# Shaping a minibinder against an Akkermansia ApaG domain

The binder covers an exposed strand edge on an ApaG domain-containing protein from Akkermansia, along with the adjoining sheet face and a nearby loop and helix. All structures and binding effects described here are computed, not measured.

Target sequence: MVLPLLTSLEVRLTPRSLYLRNEKLERMIRDDGRIPMPYNVSIRNAGDGAVRIIGKKWTVRSHEDGTQVIEGDELFGSRPLLCQGQIFAFNGLQMLRLPARIQLTLLVRDEAGILYHTDPVSLKW

Starting binder, 65 residues: MYQIEFRPEKEVIDPETGKKVTAYKLTVTDLDTGEFEADNVLVKDDEELAEKIVEALERFRRRRR

The two are predicted to dock like this:
């Protein structure tokens, strides 16, 4: 079944500078060969009605590590409700061997109970 | 392979020190198994946040070994 696309829920996936300096983290990176790639996700409801985020799908692709898919039915142990104009945002670190790409799609539900997916957003390194 | 996600939730007063700390939700996911762990952590600054992230990674690395 193909879900309709909801474009009024604006999802942005952007790179971030890692400003959390820590010697133990740097040692872990060197031991494993994977590095922490920082990002920010910002989700804004530009539409007229409330929307609930009820699922997520991350697709993580690394040339050296292959492709992994992470699906979940919650964000941070909850299903956030975004009223008109509200923003839900978070930071992440993806441990990867480069070159790599991450992609996020959300599953959302409107006030009528209709399910949608968001436009996939991607970040490459 | 791991994914770590975090966001601040609120500021609270640490009853032991009387100082403001930030409550974060922290999620660590092991992409190889699909297992994840969600925590609430209290940190006074970015250095403590980094330490909590390292602790979560160390737990998951040891589980892989």

The binder's first strand pairs with the target's edge through backbone hydrogen bonds to Asn91, Leu93 and Met95. Its helix lies against target Leu20, Lys24, Leu25 and Met28. Each variant makes one or more swaps in the working design, the best binder so far.

## The binder's helix and second strand

Q: Would D46N, L49V and E58A be expected to raise or lower binding?

A: Lower it, most likely. In the binder's helix, Asp46 and Leu49 both rest on target Leu20, whereas Asn46 and the shorter Val49 only graze it. Ala58 gives up a faint contact with target Lys24. Looser helix packing may be the cost.

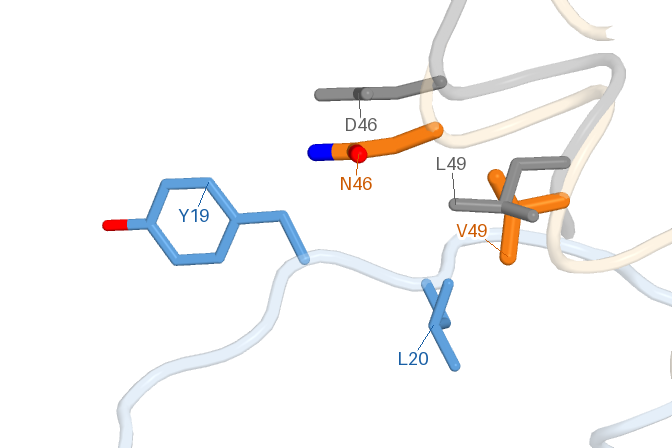
D46N and L49V near target Tyr19 and Leu20, with old side chains gray, new ones orange and target residues blue. Only one of the repeated predictions is pictured each time, with dashes for its possible hydrogen bonds; only those that persist from model to model count as bonds in the text.

Q: How would predicted binding shift if the binder took on T27I?

A: It would probably strengthen. Thr27, on the binder's second strand, only brushes target Phe76, while isoleucine packs against the ring. Trading a hydroxyl for more hydrocarbon plausibly suits this aromatic neighbor. Binder Lys25 also gains a hydrogen bond to Phe76's backbone. T27I joins the working design.

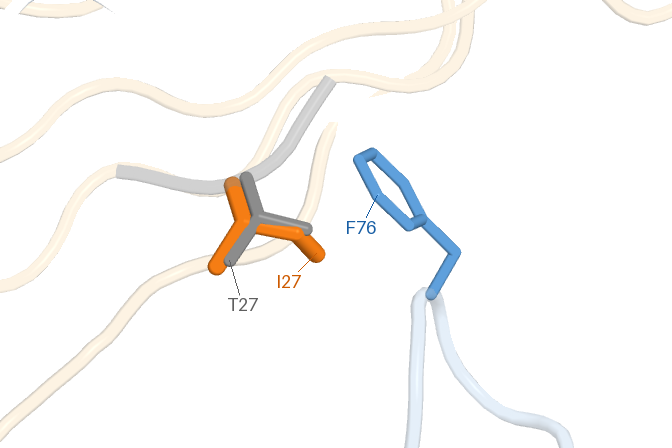
T27I beside target Phe76.

Q: Is the variant with L49P, A50S and L57M a predicted improvement or regression?

A: A regression. All three sit in the binder's helix. Pro49 loses target Leu20, and Ser50 and Met57 keep only light contact with target Asn22 and Met28, respectively. Proline lacks the backbone NH that a helix uses, so it may add strain, though its effect is not isolated.

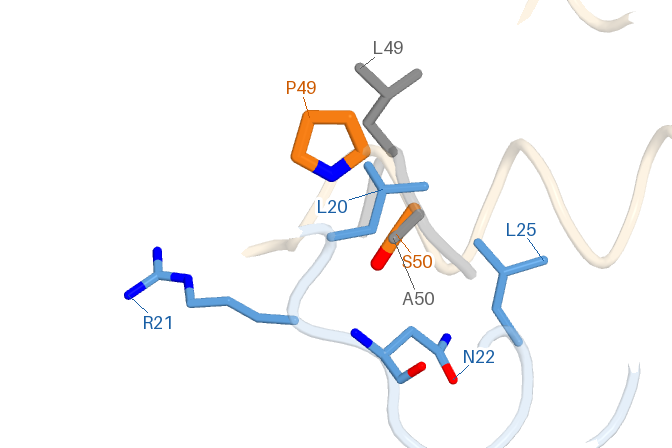
A50S and L49P near target Leu20, Arg21, Asn22 and Leu25.

## The sheet face and its borders

Q: Does E5K affect how the binder holds the target?

A: It seems to: predicted binding weakens. Glu5, on the binder's first strand, forms a salt bridge with target Lys56 and a hydrogen bond with target Trp58. Lysine still lies against target Phe76 and Phe90, but loses those polar links and brings a positive charge near Lys56. Repulsion probably contributes.

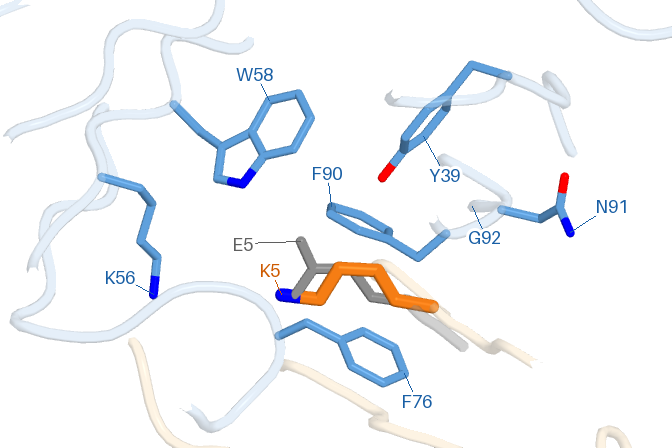
E5K among target Lys56, Trp58, Phe76 and Phe90.

Q: Are R7S, L31I and D32E predicted to raise or lower binding?

A: Neither; they would likely leave it about unchanged. Binder Ser7 keeps target Phe76 and Phe90, but loses arginine's contact with Phe88 and its hydrogen bond to Ala89's backbone. In the binder's loop, Ile31 covers target Val60, Gln68 and Ile70 as leucine does, while Glu32 drops a hydrogen bond to Gln68. These losses appear tolerable together, but the working design stays.

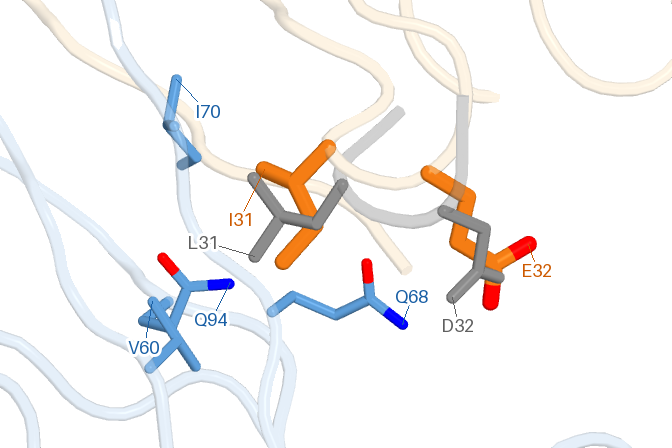
L31I and D32E near target Val60, Gln68, Ile70 and Gln94.

Q: What would happen to modelled binding with E5R, R7F and I53K?

A: It would likely weaken sharply, and no reliable bound arrangement emerges. The new contacts are therefore unknown. Binder Arg5 would put a positive charge where glutamate pairs with target Lys56, and Phe7 cannot make arginine's side-chain hydrogen bond. Binder Lys53 replaces a helix isoleucine that rests on hydrophobic target Leu93. Any of these could hurt.

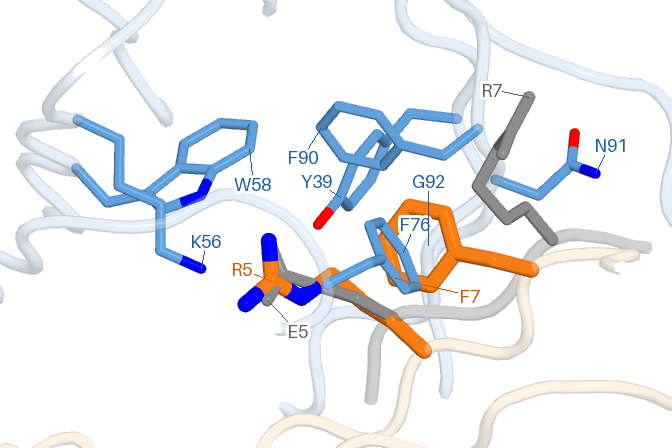
E5R and R7F, laid onto the earlier design's pose, near target Lys56, Trp58, Phe76 and Phe90.

Q: Do E5S, K25L and E47S add up to an expected improvement or regression?

A: A regression. Binder Ser5 keeps its aromatic neighbors but loses the links to target Lys56 and Trp58. Binder Leu25 still meets target Phe76, without lysine's hydrogen bond to its backbone, and Ser47 drops a faint contact with target Asn22. The combined loss of polar contacts may be responsible.

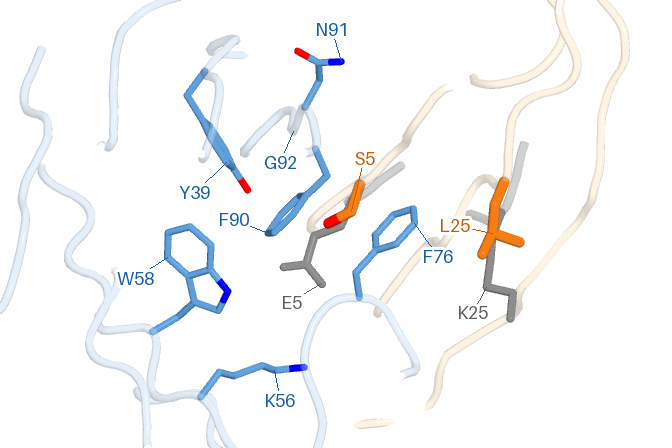
E5S and K25L near target Lys56, Trp58, Phe76 and Phe90.

Q: Do M1K and K25F make a difference to binding?

A: They seem to: predicted binding weakens greatly. Binder Met1 nestles against target Val60, Asp65 and Leu96. Lysine keeps Asp65 but leaves the hydrophobic pair for target Arg34, and nearby hydrogen bonds to target Gln94 disappear. Binder Phe25 retains contact with target Phe76 but loses the hydrogen bond. The strand's tip may be loosening, though either swap could matter.

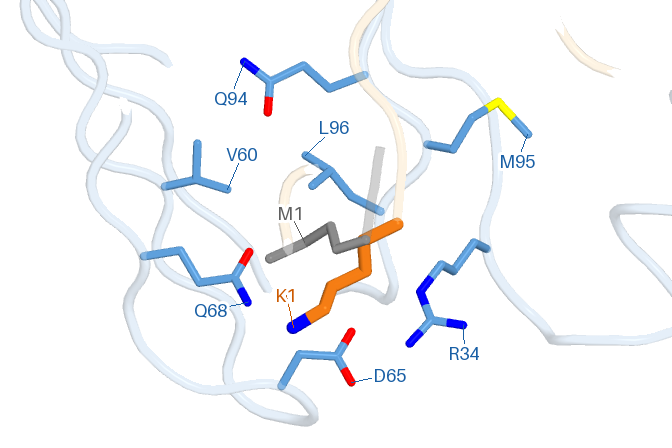
M1K among target Arg34, Val60, Asp65 and Leu96.

Q: Would E5A, R7K and E58D be expected to raise or lower binding?

A: Neither; it would likely stay about level. Binder Ala5 forfeits the links to target Lys56 and Trp58, while Lys7 preserves the hydrogen bond to target Ala89. In the helix, binder Asp58 gains a salt bridge with target Lys24 and closer contact with Met28. Gains may offset losses, and none of the swaps is kept.

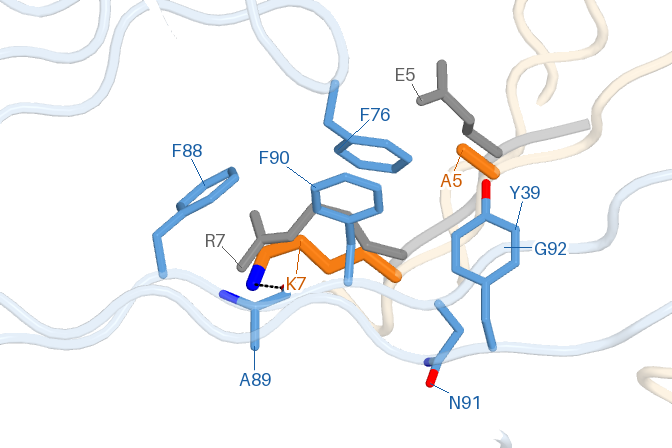
E5A and R7K near target Phe76, Phe88, Ala89 and Phe90.

## Along the paired strands

Q: How would computed binding respond to Q3I, L49A and L57K?

A: It would probably fall steeply, with no dependable complex to inspect. Binder Gln3 hydrogen-bonds to target Tyr39 and Gln94, which isoleucine's side chain cannot do. In the binder's helix, Ala49 shortens the side chain on target Leu20, and Lys57 brings charge to the contact with target Met28. Strand and helix may both suffer.

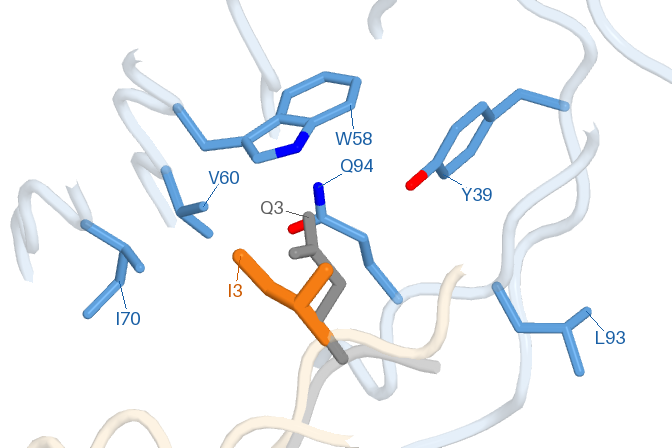
Q3I near target Tyr39, Trp58 and Gln94.

Q: Is the variant with Q3E and F6Y a predicted improvement or regression?

A: A regression. Binder Glu3 keeps the hydrogen bond to target Tyr39 and adds one to Trp58 and a salt bridge with Lys56, but loses its bond to Gln94. Binder Tyr6 meets target Asn91 and Gly92 as phenylalanine does. Contacts also lapse elsewhere, including binder Ile4 on target Met95, and these losses may outweigh the new charge pair.

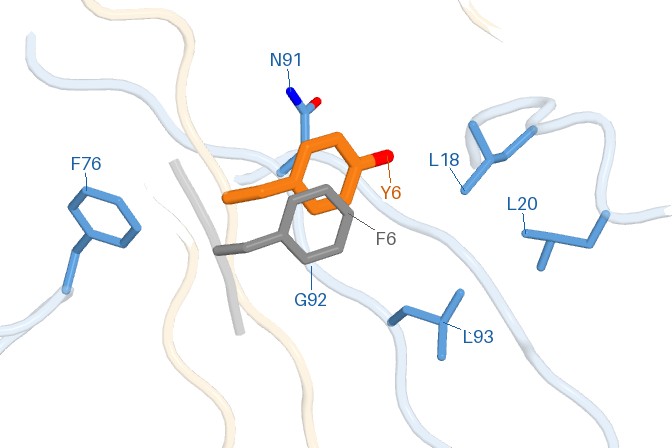
F6Y near target Asn91, Gly92 and Leu93.

Q: Do F6W and D46Y affect binding?

A: They seem to: predicted binding improves. Binder Trp6 keeps the backbone pairing with target Asn91, and its larger ring reaches beyond Gly92 to Leu93. Binder Tyr46 has no stable contact here, giving up aspartate's hold on target Tyr19 and Leu20. Broader coverage of the strand edge is a plausible reason, but neither swap is tested alone. Both enter the working design.

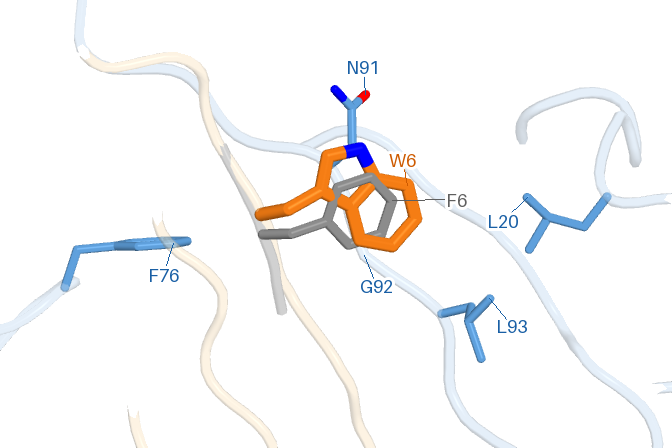
F6W near target Leu20, Asn91, Gly92 and Leu93.

Q: Are Y2R, W6L and R7I predicted to raise or lower binding?

A: Lower it, most likely, and by a lot. Binder Arg2 stays paired with target Met95, but Leu6 keeps only its backbone link to target Asn91, losing tryptophan's packing. Binder Ile7 loses target Phe76 and the hydrogen bond to Ala89. Backbone pairing apparently needs support from the side chains.

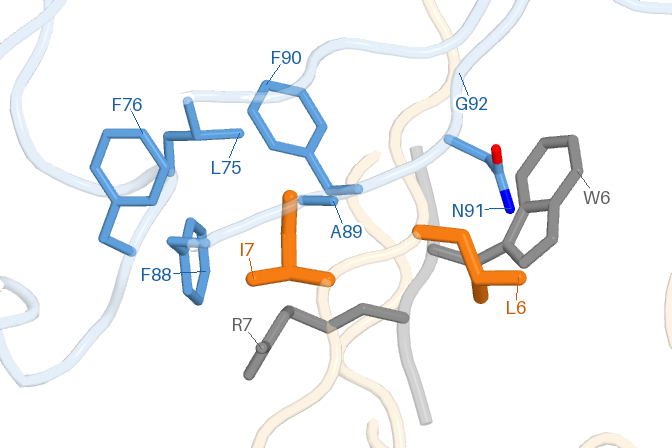
R7I and W6L near target Phe76, Phe88, Phe90 and Asn91.

## The binder's first strand and the loop around position 31

Q: How would predicted binding shift with Y2D, E5Y and I53M?

A: It would likely weaken. Binder Asp2 loses the backbone pairing with target Met95. Binder Tyr5 spreads across the target's aromatic residues and keeps a hydrogen bond to Trp58, but gives up the polar links to Lys56 and Tyr39. Binder Met53 gains packing on target Leu20 and Leu25, which seemingly cannot make up for those losses.

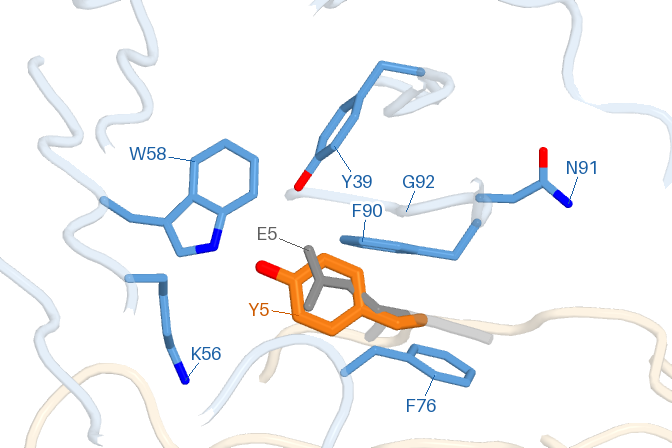
E5Y among target Tyr39, Lys56, Trp58, Phe76 and Phe90.

Q: Is E5N by itself a predicted improvement or regression?

A: A regression. Binder Asn5 keeps target Tyr39, Phe76 and Phe90 and adds a hydrogen bond to Asn91's backbone. Being shorter and neutral, it loses the target's Trp58 hydrogen bond and Lys56 salt bridge, which probably matter in this setting.

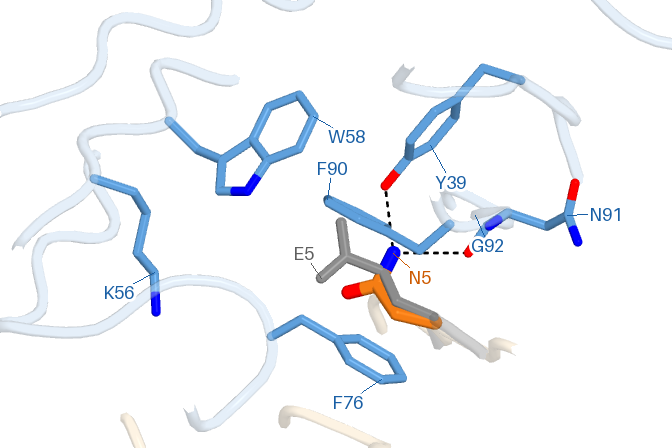
E5N near target Tyr39, Lys56, Trp58 and Asn91.

Q: Do L31E, E55D and L57I change binding?

A: They appear to: modelled binding weakens. Binder Glu31 hydrogen-bonds to target Gln94 but places a charge against hydrophobic Ile70. In the helix, binder Asp55 loses a faint contact with target Lys24, while Ile57 settles onto Met28. The awkward charge may contribute, as may the lost pairing between binder Tyr2 and target Met95.

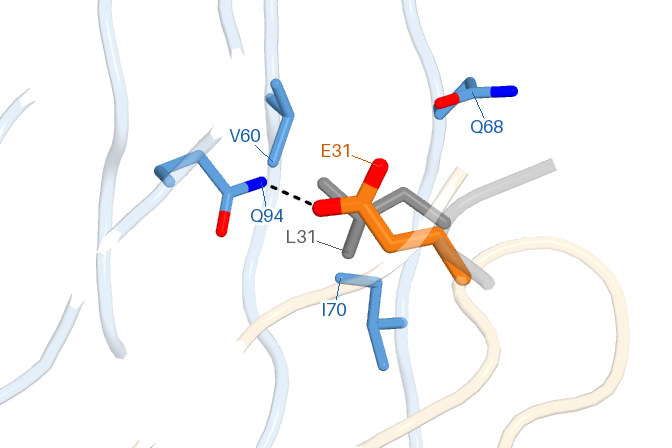
L31E near target Val60, Gln68, Ile70 and Gln94.

Q: Would Y2D, E5N and L31M be expected to raise or lower binding?

A: Raise it, most likely. Binder Met31 moves from leucine's spot on target Gln94 to Trp58 and Ile70, suitable partners for a flexible hydrophobic chain. This time binder Asp2 stays paired with target Met95 and adds a backbone hydrogen bond to Gln94. Binder Asn5 again keeps target Tyr39 and loses Lys56. Since E5N alone is unfavorable, the gain seems to require Y2D, L31M or both. All three are carried forward.

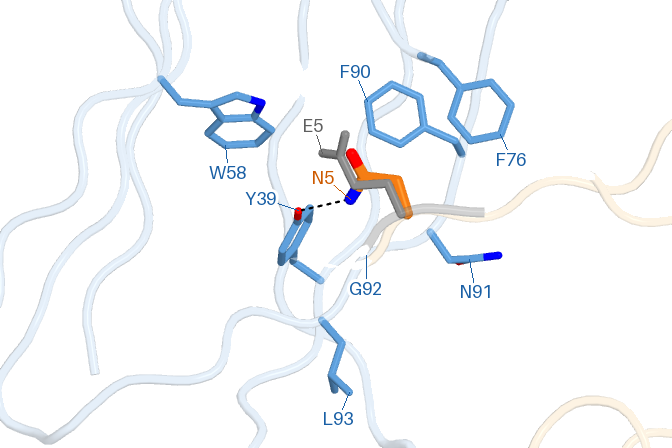
E5N among target Tyr39, Trp58, Phe76 and Phe90.

Q: How would modelled binding shift if the binder took on E9P?

A: It would likely weaken greatly. Neither Glu9 nor Pro9 in the binder holds a lasting contact with the target, so the contacts do not explain this. Proline restricts the backbone and removes a hydrogen bond donor, which may disturb the binder's first strand.

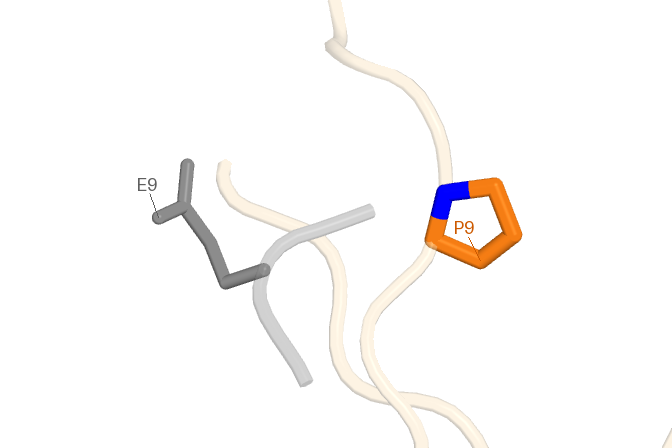
E9P, with the old binder laid onto the new pose and no target residue close enough to draw.

## What this target wants

The best design carries Y2D, E5N, F6W, T27I, L31M and D46Y. It is predicted to bind far better than the starting binder, with a confidently modelled interface.

Final sequence: MDQINWRPEKEVIDPETGKKVTAYKLIVTDMDTGEFEADNVLVKDYEELAEKIVEALERFRRRRR

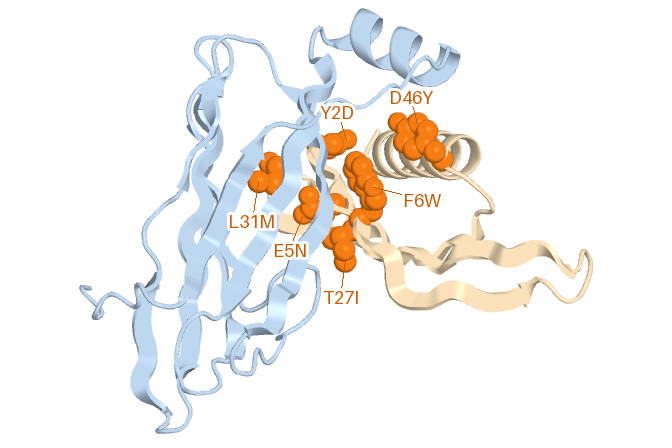
The final complex, with the target pale blue, the binder pale orange and side chains that differ from the start as orange spheres.

The predictions favor a binder strand whose positions 2, 4 and 6 pair with target Met95, Leu93 and Asn91. They favor a large aromatic at binder position 6, glutamine at 3 for target Tyr39 and Gln94, and a long hydrogen bond donor at 7 for target Ala89, although one variant tolerates serine there. Binder position 5 depends on context: glutamate suits target Lys56, while asparagine comes out ahead only alongside Asp2 and Met31.

Around that strand, they favor hydrophobic side chains: binder Ile27 on target Phe76, Met31 on target Trp58 and Ile70, and Met1 on target Val60. In the final helix, binder Tyr46 reaches target Leu18, Val54 and Leu57 cover target Leu25 and Met28, and Glu58 and Arg61 form salt bridges with target Lys24 and with Asp31 and Asp32, respectively.

The clearest things to avoid, by these predictions, are positive charge at binder position 5 and proline at 9. Shrinking Trp6 or Leu49, or putting charged side chains at binder positions 1, 31, 53 or 57, also looks unfavorable, though that evidence comes only from combined swaps.